# Designing a minibinder for a Rokubacteria acyltransferase

The target is a phospholipid/glycerol acyltransferase domain-containing protein from unclassified Candidatus Rokubacteria.

Target sequence: MYRLVRAGCAPLLRSWFDLEVEGAEHLPASGPFILAANHHNYLDGVVLGVALPRPVSFLVMPRVYRASPFHPAFHRHIRSIPINLQRPDPGAIKRALRVLEDGGVVGIFPEGPFSREGQLVPGQPGVATIALRSGAPVVPAAIRGTFEALVGQRFHVPRRHPLAVRFGPPLHVDSPRLARATRGDREEITRRIMGQIASLLDGRANRMSEARAWR

Starting binder: DEFLDRLDDIMDELIDELFEELKELKKKDPKNFRKNMKRHVRGSRDDFKEVFKRRLPGASRRQLEEIDDYVDDMIDILLDDFLDDYFDDYFDN

Here is the predicted structure of the unmutated complex.
């Protein structure tokens, strides 16, 4: 069922947006992991869902979930996890932890709801909470082009624009203090994750390797 | 799972109520709010479990154990992670 939806979306993304995927070798073939990516609009989840060969349960804002051009049954089909934005939402965290406990993949956009400027903003600590409590590795991902495809567009209809996804090596958040991680620990983990996303966006993490390959 | 969905729905209501209680707690004693907040949330654990059991009167013994674990996990996430991380942003407005 997930494969049927992905198979329907993949030709569209590749032909209309010229989707380019790099770093797929970093993706765990099995077992739980957290996919952490930059976020600008509803295309980000669709692009990641196509780029990743495994089903992903995304933590999404209720507004993005409802404002998406996709029917709510579609979002339930791809296992979206809505987040309450009016207060801290431990329910969403608990549901994400269950997906990971079951060996699934959780998609998180650490920037949260409102990156409107086309640039990476500081991450929210929820990704660190999930990583620490699950023990699952964090795969950073960089998404390019989705902001440009939708900025200034009416009715949320994207223009043709190249899209790219780059996955980085998994980060393992191992701490002997897993039971009592501090706020400072969670902030540091969040900064590490955001730093990897930033490097993938600028090519820093892959730049040295790719630059050698292209030289 | 319909049972877990009902747990989530009940917990959302309880968390909404809890945060309103915490706002009132801040108004009454701003100087000691961090300490009083954590004491209040920790003390809510048994009250939450009782509310769940009252709203789910047909729960099996296994489901009652799931309720206890669910509430304990949620309270722990609040105390250890969320309240510290979101304290200044949420309660200082």
């Amino acid at each position: 069922m997930y494969r049927l939806v992905r198979a329907g979306c993949a030709p569209l993304l590749r032909s209309w947006f010229d989707l380019e995927v790099e770093g797929a070798e970093h993706l765990p073939a099995s077992g739980p992991f957290i996919l952490a990516a930059n976020h600008h609009n509803y295309l980000d989840g669709v692009v990641l869902g196509v780029a990743l060969p495994r089903p992903v349960s995304f933590l999404v804002m209720p507004r993005v979930y409802r404002a998406s051009p996709f029917h709510p049954a579609f979002h339930r089909h791809i296992r979206s996890i809505p987040i309450n934005l009016q207060r801290p939402d431990p329910g969403a965290i608990k549901r994400a932890l269950r997906v990971l406990e079951d060996g699934g993949v959780v998609g998180i956009f650490p920037e949260g709801p409102f990156s409107r400027e086309g640039q990476l903003v500081p991450g929210q600590p929820g990704v660190a909470t999930i990583a620490l409590r699950s023990g699952a590795p964090v795969v950073p991902a960089a998404i390019r082009g989705t902001f440009e495809a939708l900025v200034g567009q009416r009715f949320h209809v994207p223009r043709r624009h190249p899209l790219a996804v780059r996955f980085g090596p998994p980060l393992h958040v191992d701490s002997p203090r897993l039971a009592r991680a501090t706020r400072g620990d969670r902030e540091e983990i969040t900064r590490r994750i955001m730093g990897q996303i930033a490097s993938l966006l600028d090519g820093r993490a892959n730049r040295m390797s790719e630059a050698r390959a292209w030289r | 799972d319909e049972f877990l969905d009902r747990l989530d729905d009940i917990m959302d209501e309880l968390i909404d109520e809890l945060f309103e209680e915490l706002k009132e707690l801040k108004k009454k004693d701003p100087k000691n709010f961090r300490k009083n907040m954590k004491r209040h949330v920790r003390g809510s654990r048994d009250d939450f479990k009782e509310v769940f059991k009252r709203r789910l009167p047909g729960a099996s013994r296994r489901q009652l154990e799931e309720i206890d674990d669910y509430v304990d996990d949620m309270i722990d996430i609040l105390l250890d992670d969320f309240l510290d991380d979101y304290f200044d942003d949420y309660f200082d407005n």

All structures and outcomes here are computed predictions, and none has been checked by experiment.

## Along the target's arginines

Problem: Binder Ile77 rests against target Arg133, and binder Asp84 has a backbone hydrogen bond with target Arg183. What does I77V/D84Q do?

Solution: It is predicted to weaken binding. Both contacts survive and target Arg183 even gains partners, so the contacts leave the loss unexplained.

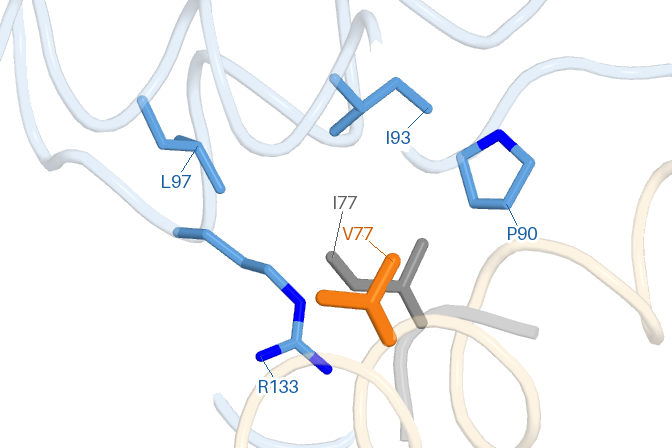
I77V near target Pro90, Ile93 and Arg133, with the old side chain gray, the new one orange and target residues blue. Each close-up shows one of several predicted models, with close polar atoms joined by dashes; the discussion ignores those that don't recur across predictions.

Problem: Binder Asp16 forms a salt bridge with target Arg87, while Ile77 lies on target Arg133. How does D16Q/I77E fare?

Solution: Predicted binding weakens. The binder shifts: Gln16 has no lasting contact, and Glu77 meets target residues Pro88 through Pro90. Losing the salt bridge or a nonpolar side chain could be responsible.

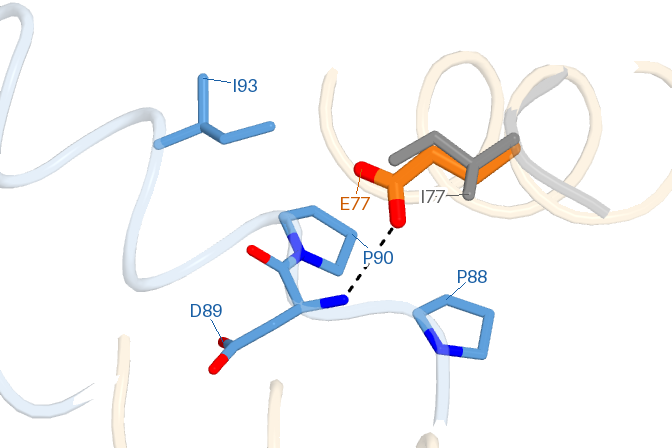
I77E near target Pro88, Asp89 and Pro90, with the old binder laid onto the new pose.

Problem: Binder Leu4, in helix 1, leans on target Arg98. What follows from L4M?

Solution: This replacement is predicted to strengthen binding, and the variant becomes the parent sequence, the basis for further changes. Met4 touches the same arginine, perhaps fitting its hydrocarbon stem better through greater flexibility.

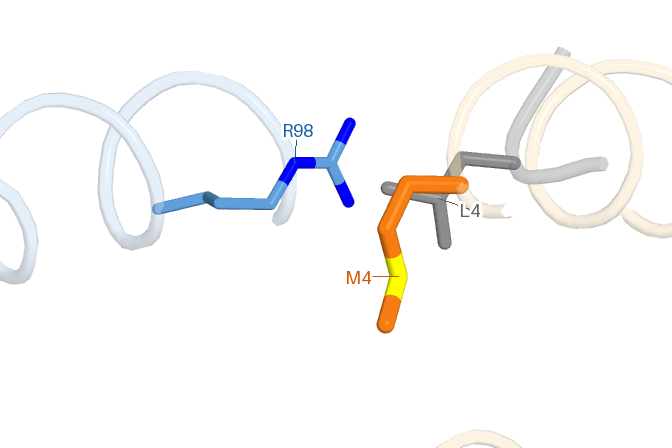
L4M beside target Arg98.

Problem: Binder Asp12 sits near target Asp89, bridges to target Arg95 and has a backbone hydrogen bond with target Arg87. Asp84 has one with target Arg183. What about D12E/D84V?

Solution: Weaker binding is predicted. Val84 keeps its bond, while Glu12 trades its links for a hydrogen bond to target Asn84 and a salt bridge to target Arg87. The longer acid may fit less well, though Val84 could also contribute.

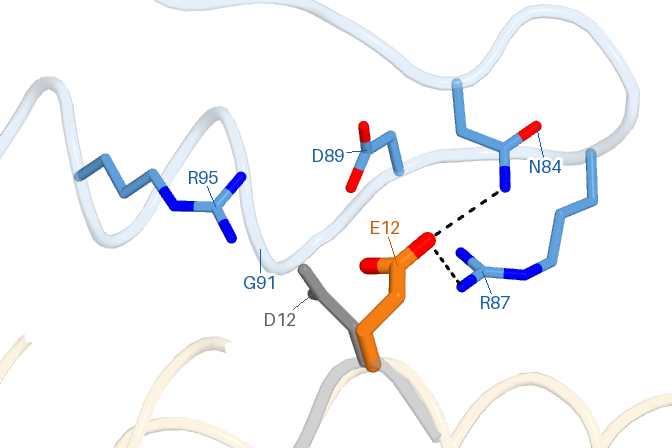
D12E among target Asn84, Arg87, Asp89 and Arg95.

## The aspartates of helices 1 and 3

Problem: Binder Asp73 pairs with target Lys94, and Asp85 touches target Pro125 and pairs with target Arg186. What is the effect of D73N/D85L?

Solution: The pair is predicted to weaken binding greatly. Asn73 hydrogen-bonds to the lysine, and Leu85 lies against target Pro125, Arg183 and Arg186. Two salt bridges vanish together, a likely cost on this positive surface.

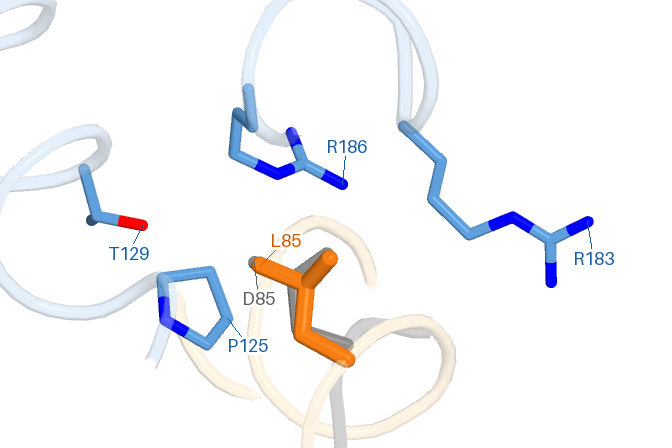
D85L with target Pro125, Arg183 and Arg186.

Problem: Binder Asp81 touches target Thr129 and forms salt bridges with target Arg133 and Arg186, while Asp73 pairs with target Lys94. How does D73Q/D81W compare?

Solution: Predicted binding falls sharply. Gln73 hydrogen-bonds to the lysine, and Trp81 covers target Thr129, Leu132 and both arginines. That added surface apparently cannot replace the lost charge pairing.

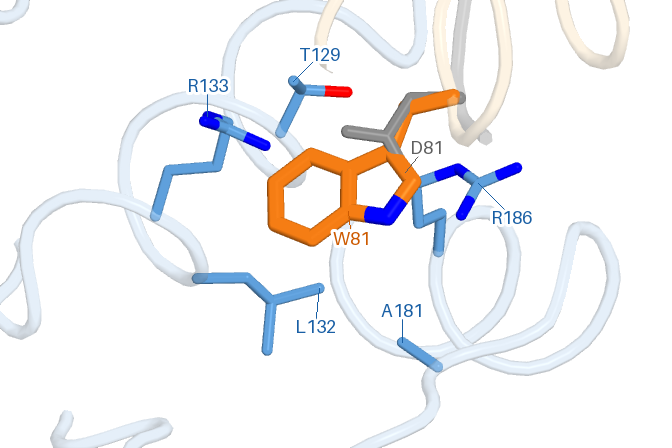
D81W with target Thr129, Leu132, Arg133 and Arg186.

Problem: Binder Asp12 links to target Arg87 and Arg95, close to the like-charged target Asp89. What happens with D12W?

Solution: Binding is predicted to weaken severely. The complex can no longer be modelled reliably, which suggests that a bulky, uncharged ring does not suit this polar spot.

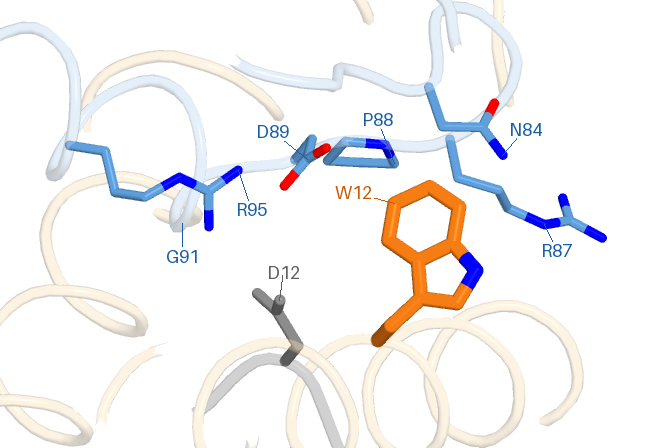
D12W near target Arg87, Asp89 and Arg95.

Problem: Binder Asp16 pairs with target Arg87, and Leu78 sits on target Pro90. Where does D16R/L78F lead?

Solution: It leads to much weaker predicted binding. Phe78 still meets the proline, but Arg16 finds no stable partner, and neighboring binder residues lose contacts with target Arg87 and Pro88. Charge repulsion is plausible, although the larger ring may share the blame.

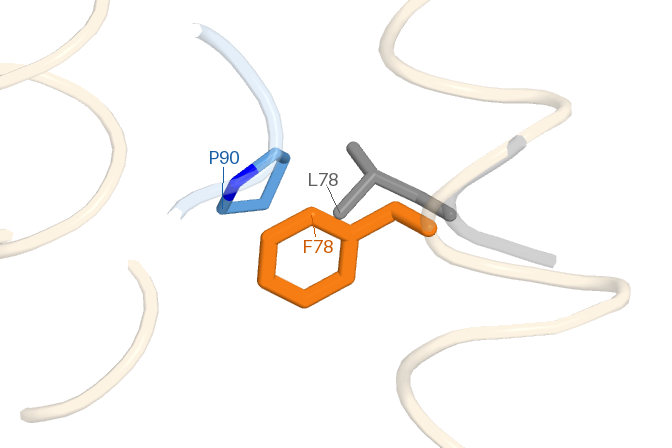
L78F beside target Pro90.

## Around the target's prolines

Problem: Binder Met74 touches target Pro90 and Lys94. What does M74L do?

Solution: Predicted binding is essentially unchanged, so the parent sequence stays. Leu74 keeps only the lysine contact, while binder Met11 reaches target Gly91 and Lys94, possibly compensating.

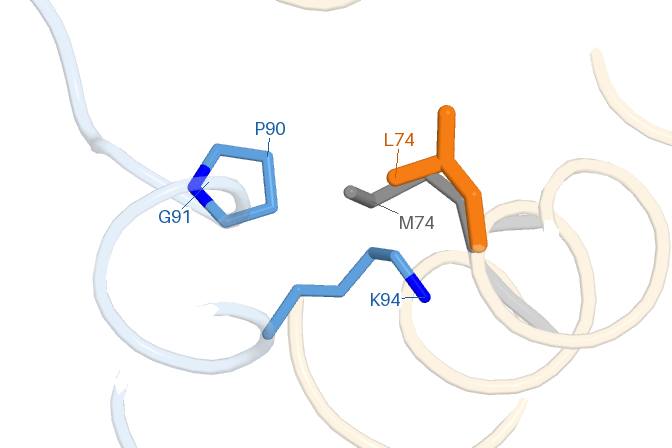
M74L near target Pro90, Gly91 and Lys94.

Problem: Binder Asp85 contacts target Pro125 and Arg186, and Tyr90 lies over target Arg87 and Pro88. How does D85W/Y90T fare?

Solution: A large weakening of binding is predicted. Trp85 meets target Gln124 and Pro125 but leaves the arginine, and Thr90 holds no consistent contact. The lost salt bridge and lost ring may both matter.

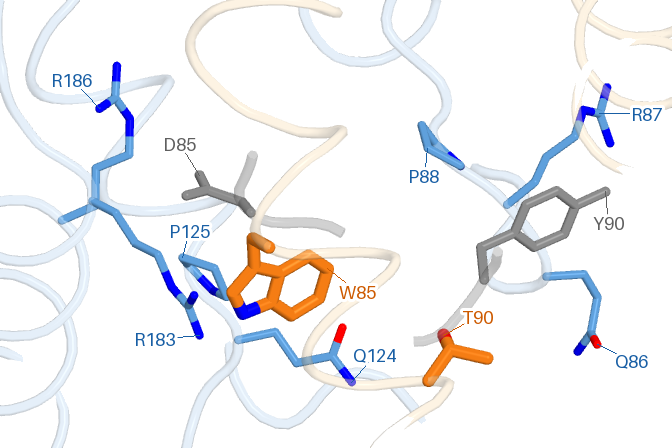
D85W/Y90T with target Arg87, Pro88, Pro125 and Arg186.

Problem: Binder Ile77 rests on target Arg133. What comes of I77Q alone?

Solution: It is predicted to weaken binding considerably. Gln77 moves to target Pro90, and the salt bridges from binder Asp80 to target Arg133 and from Asp81 to target Arg186 disappear. Isoleucine may help hold these acids in place.

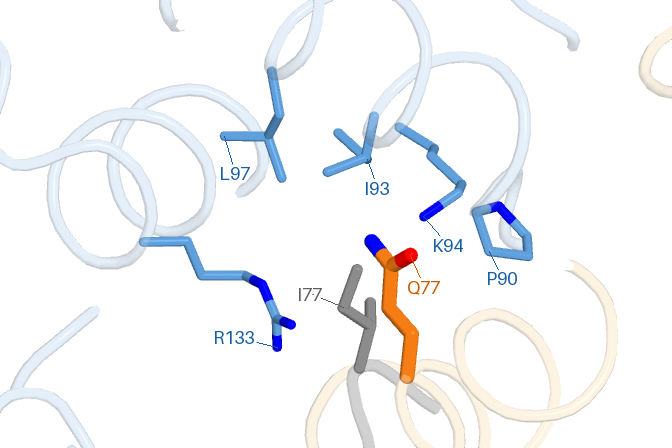
I77Q among target Pro90, Ile93 and Arg133.

Problem: Binder Phe19 covers target Arg87 and Pro88, and Tyr70 leans on target Lys94. What about F19L/Y70F?

Solution: Predicted binding is far weaker. Leu19 keeps both partners, Phe70 only grazes target Lys94 and Arg98, and binder Asp12 changes partners. Position 19 may need a flat ring, or position 70 a polar group.

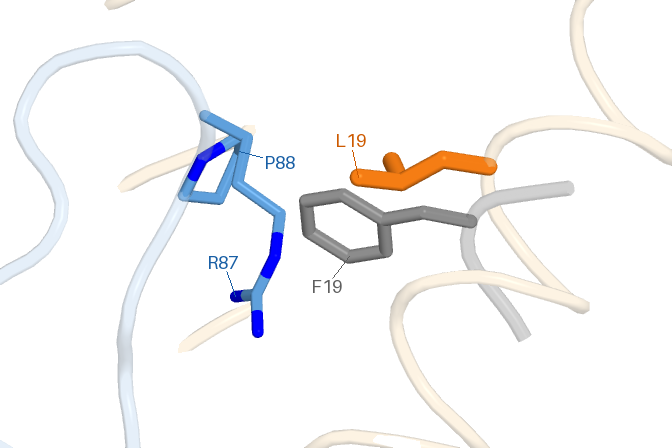
F19L beside target Arg87 and Pro88.

Problem: With binder Phe19 lying against target Arg87 and Pro88, what does F19P do?

Solution: The replacement is predicted to weaken binding markedly. Pro19 makes no sustained contact, and binder Met4 and Asp8 lose their hold on target Arg98. Proline removes the ring and probably distorts helix 1.

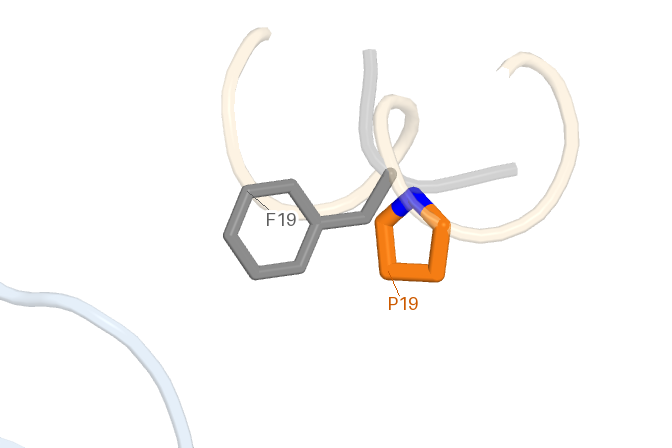
F19P, with the old binder laid onto the new pose.

## Target Lys94 and its surroundings

Problem: Binder Tyr70 rests on target Lys94, and Asp80 pairs with target Arg133. What is the effect of Y70Q/D80N?

Solution: Stronger binding is predicted, making this the parent sequence. Gln70 hydrogen-bonds to the lysine, and Asn80 has a backbone hydrogen bond with target Arg186. Binder Asp76 takes over the bridge to target Arg133, which may make the charge at 80 dispensable. Neither replacement can be credited separately.

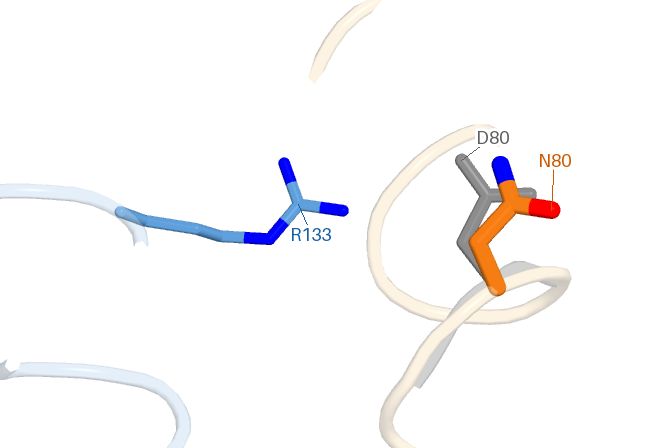
D80N near target Arg133.

Problem: Binder Phe19 touches target Arg87 and Pro88, while Met74 touches target Pro90 and Lys94. How does F19Y/M74I compare?

Solution: The variant is predicted to strengthen binding and becomes the parent sequence. Tyr19 keeps the ring contacts and adds a hydrogen bond to the backbone of target Pro88. Ile74 rests on target Pro90, and binder Ile77 gains target Pro90 and Ile93. Either the new bond or closer packing could explain the gain.

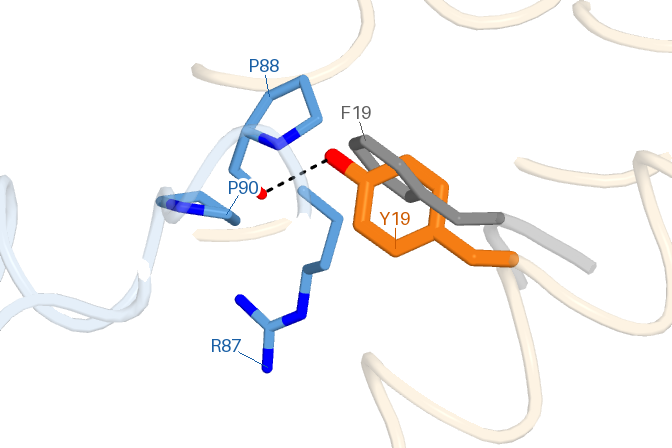
F19Y with target Arg87, Pro88 and Pro90.

Problem: Binder Asp73 lies against target Lys94 and forms a salt bridge with it. What follows from D73M?

Solution: Predicted binding hardly changes, and the parent sequence is retained. Met73 still touches the lysine, which gains polar partners in binder Asp8 and Gln70. The charge at 73 seems replaceable here, hinting that the earlier losses owed more to positions 85 and 81.

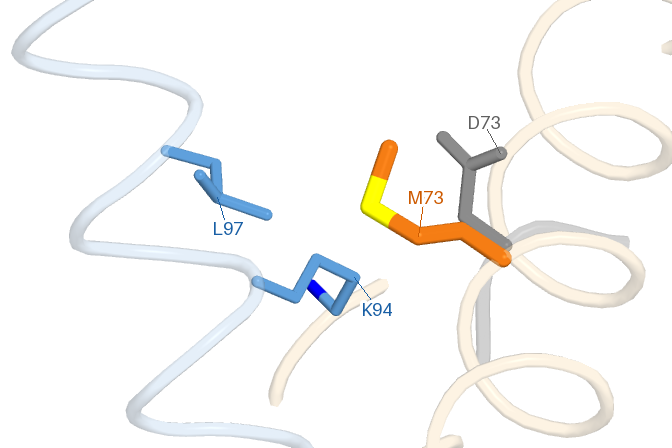
D73M near target Lys94 and Leu97.

Problem: Binder Asp8 touches target Arg95 and pairs with target Arg98. What does D8E do?

Solution: No clear change in binding is predicted, so Asp8 stays. Glu8 keeps the first contact, but target Arg98 loses its links to binder positions 8 and 70, suggesting that these contribute little.

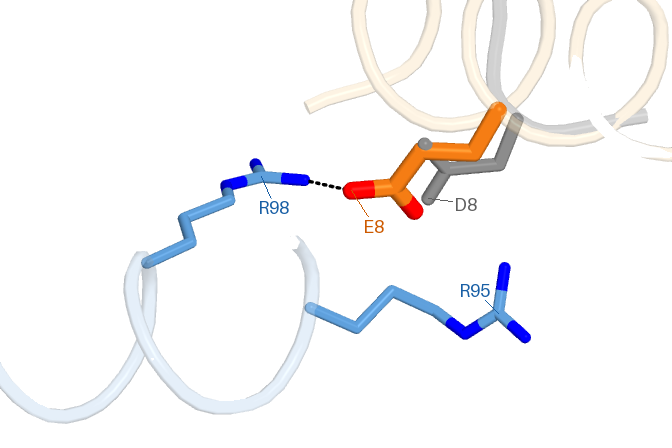
D8E with target Arg95 and Arg98.

Problem: Binder Ile74 sits on target Pro90, and Phe82 nestles against target Pro88, Asp89, Pro90 and Ile93. How does I74V/F82R fare?

Solution: It is predicted to weaken binding greatly. Val74 touches target Pro90 and Lys94, but Arg82 retains only target Pro88. Putting a charge into this largely nonpolar patch is the likelier cause, though it is not tested alone.

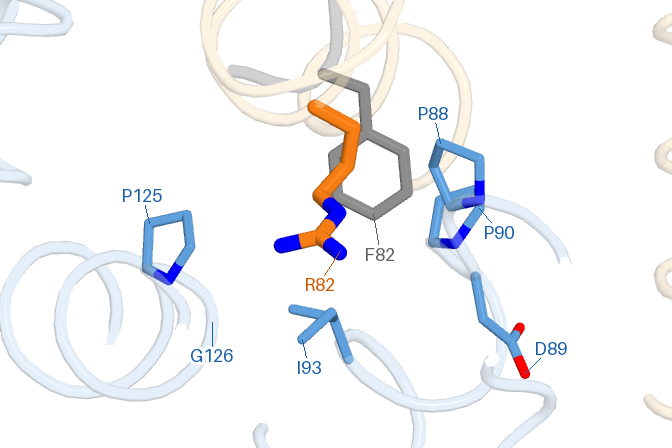
F82R among target Pro88, Asp89, Pro90 and Ile93.

## The whole interface

The best design carries L4M/F19Y/Y70Q/M74I/D80N and is predicted to bind far more strongly than the starting binder.

Final binder: DEFMDRLDDIMDELIDELYEELKELKKKDPKNFRKNMKRHVRGSRDDFKEVFKRRLPGASRRQLEEIDDQVDDIIDILLNDFLDDYFDDYFDN

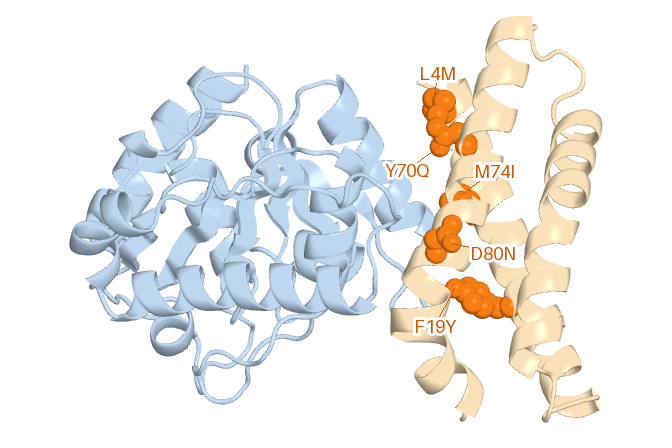
The final complex, with the target pale blue, the binder pale orange and side chains that differ from the start as orange spheres.

The predictions favor nonpolar cover for the target's prolines, surrounded by acids that meet its arginines. On the binder, that means Phe82, Leu78 and Ile74 around target Pro90, Ile77 between that proline and target Arg133, and tyrosines at 19 and 90 over target Arg87 and Pro88. Aspartates are favored at 81 and 85 for target Arg186, at 12 for target Arg95 and at 16 for target Arg87, although only position 12 is varied alone. Met4 suits target Arg98, and the amides Gln70 and Asn80 are favored as a pair.

Binder positions 8, 73 and 74 tolerate some change. The predictions argue against bulky, uncharged replacements for the key aspartates, polar residues at 77, proline at 19 and, less certainly, arginine at 16 or 82.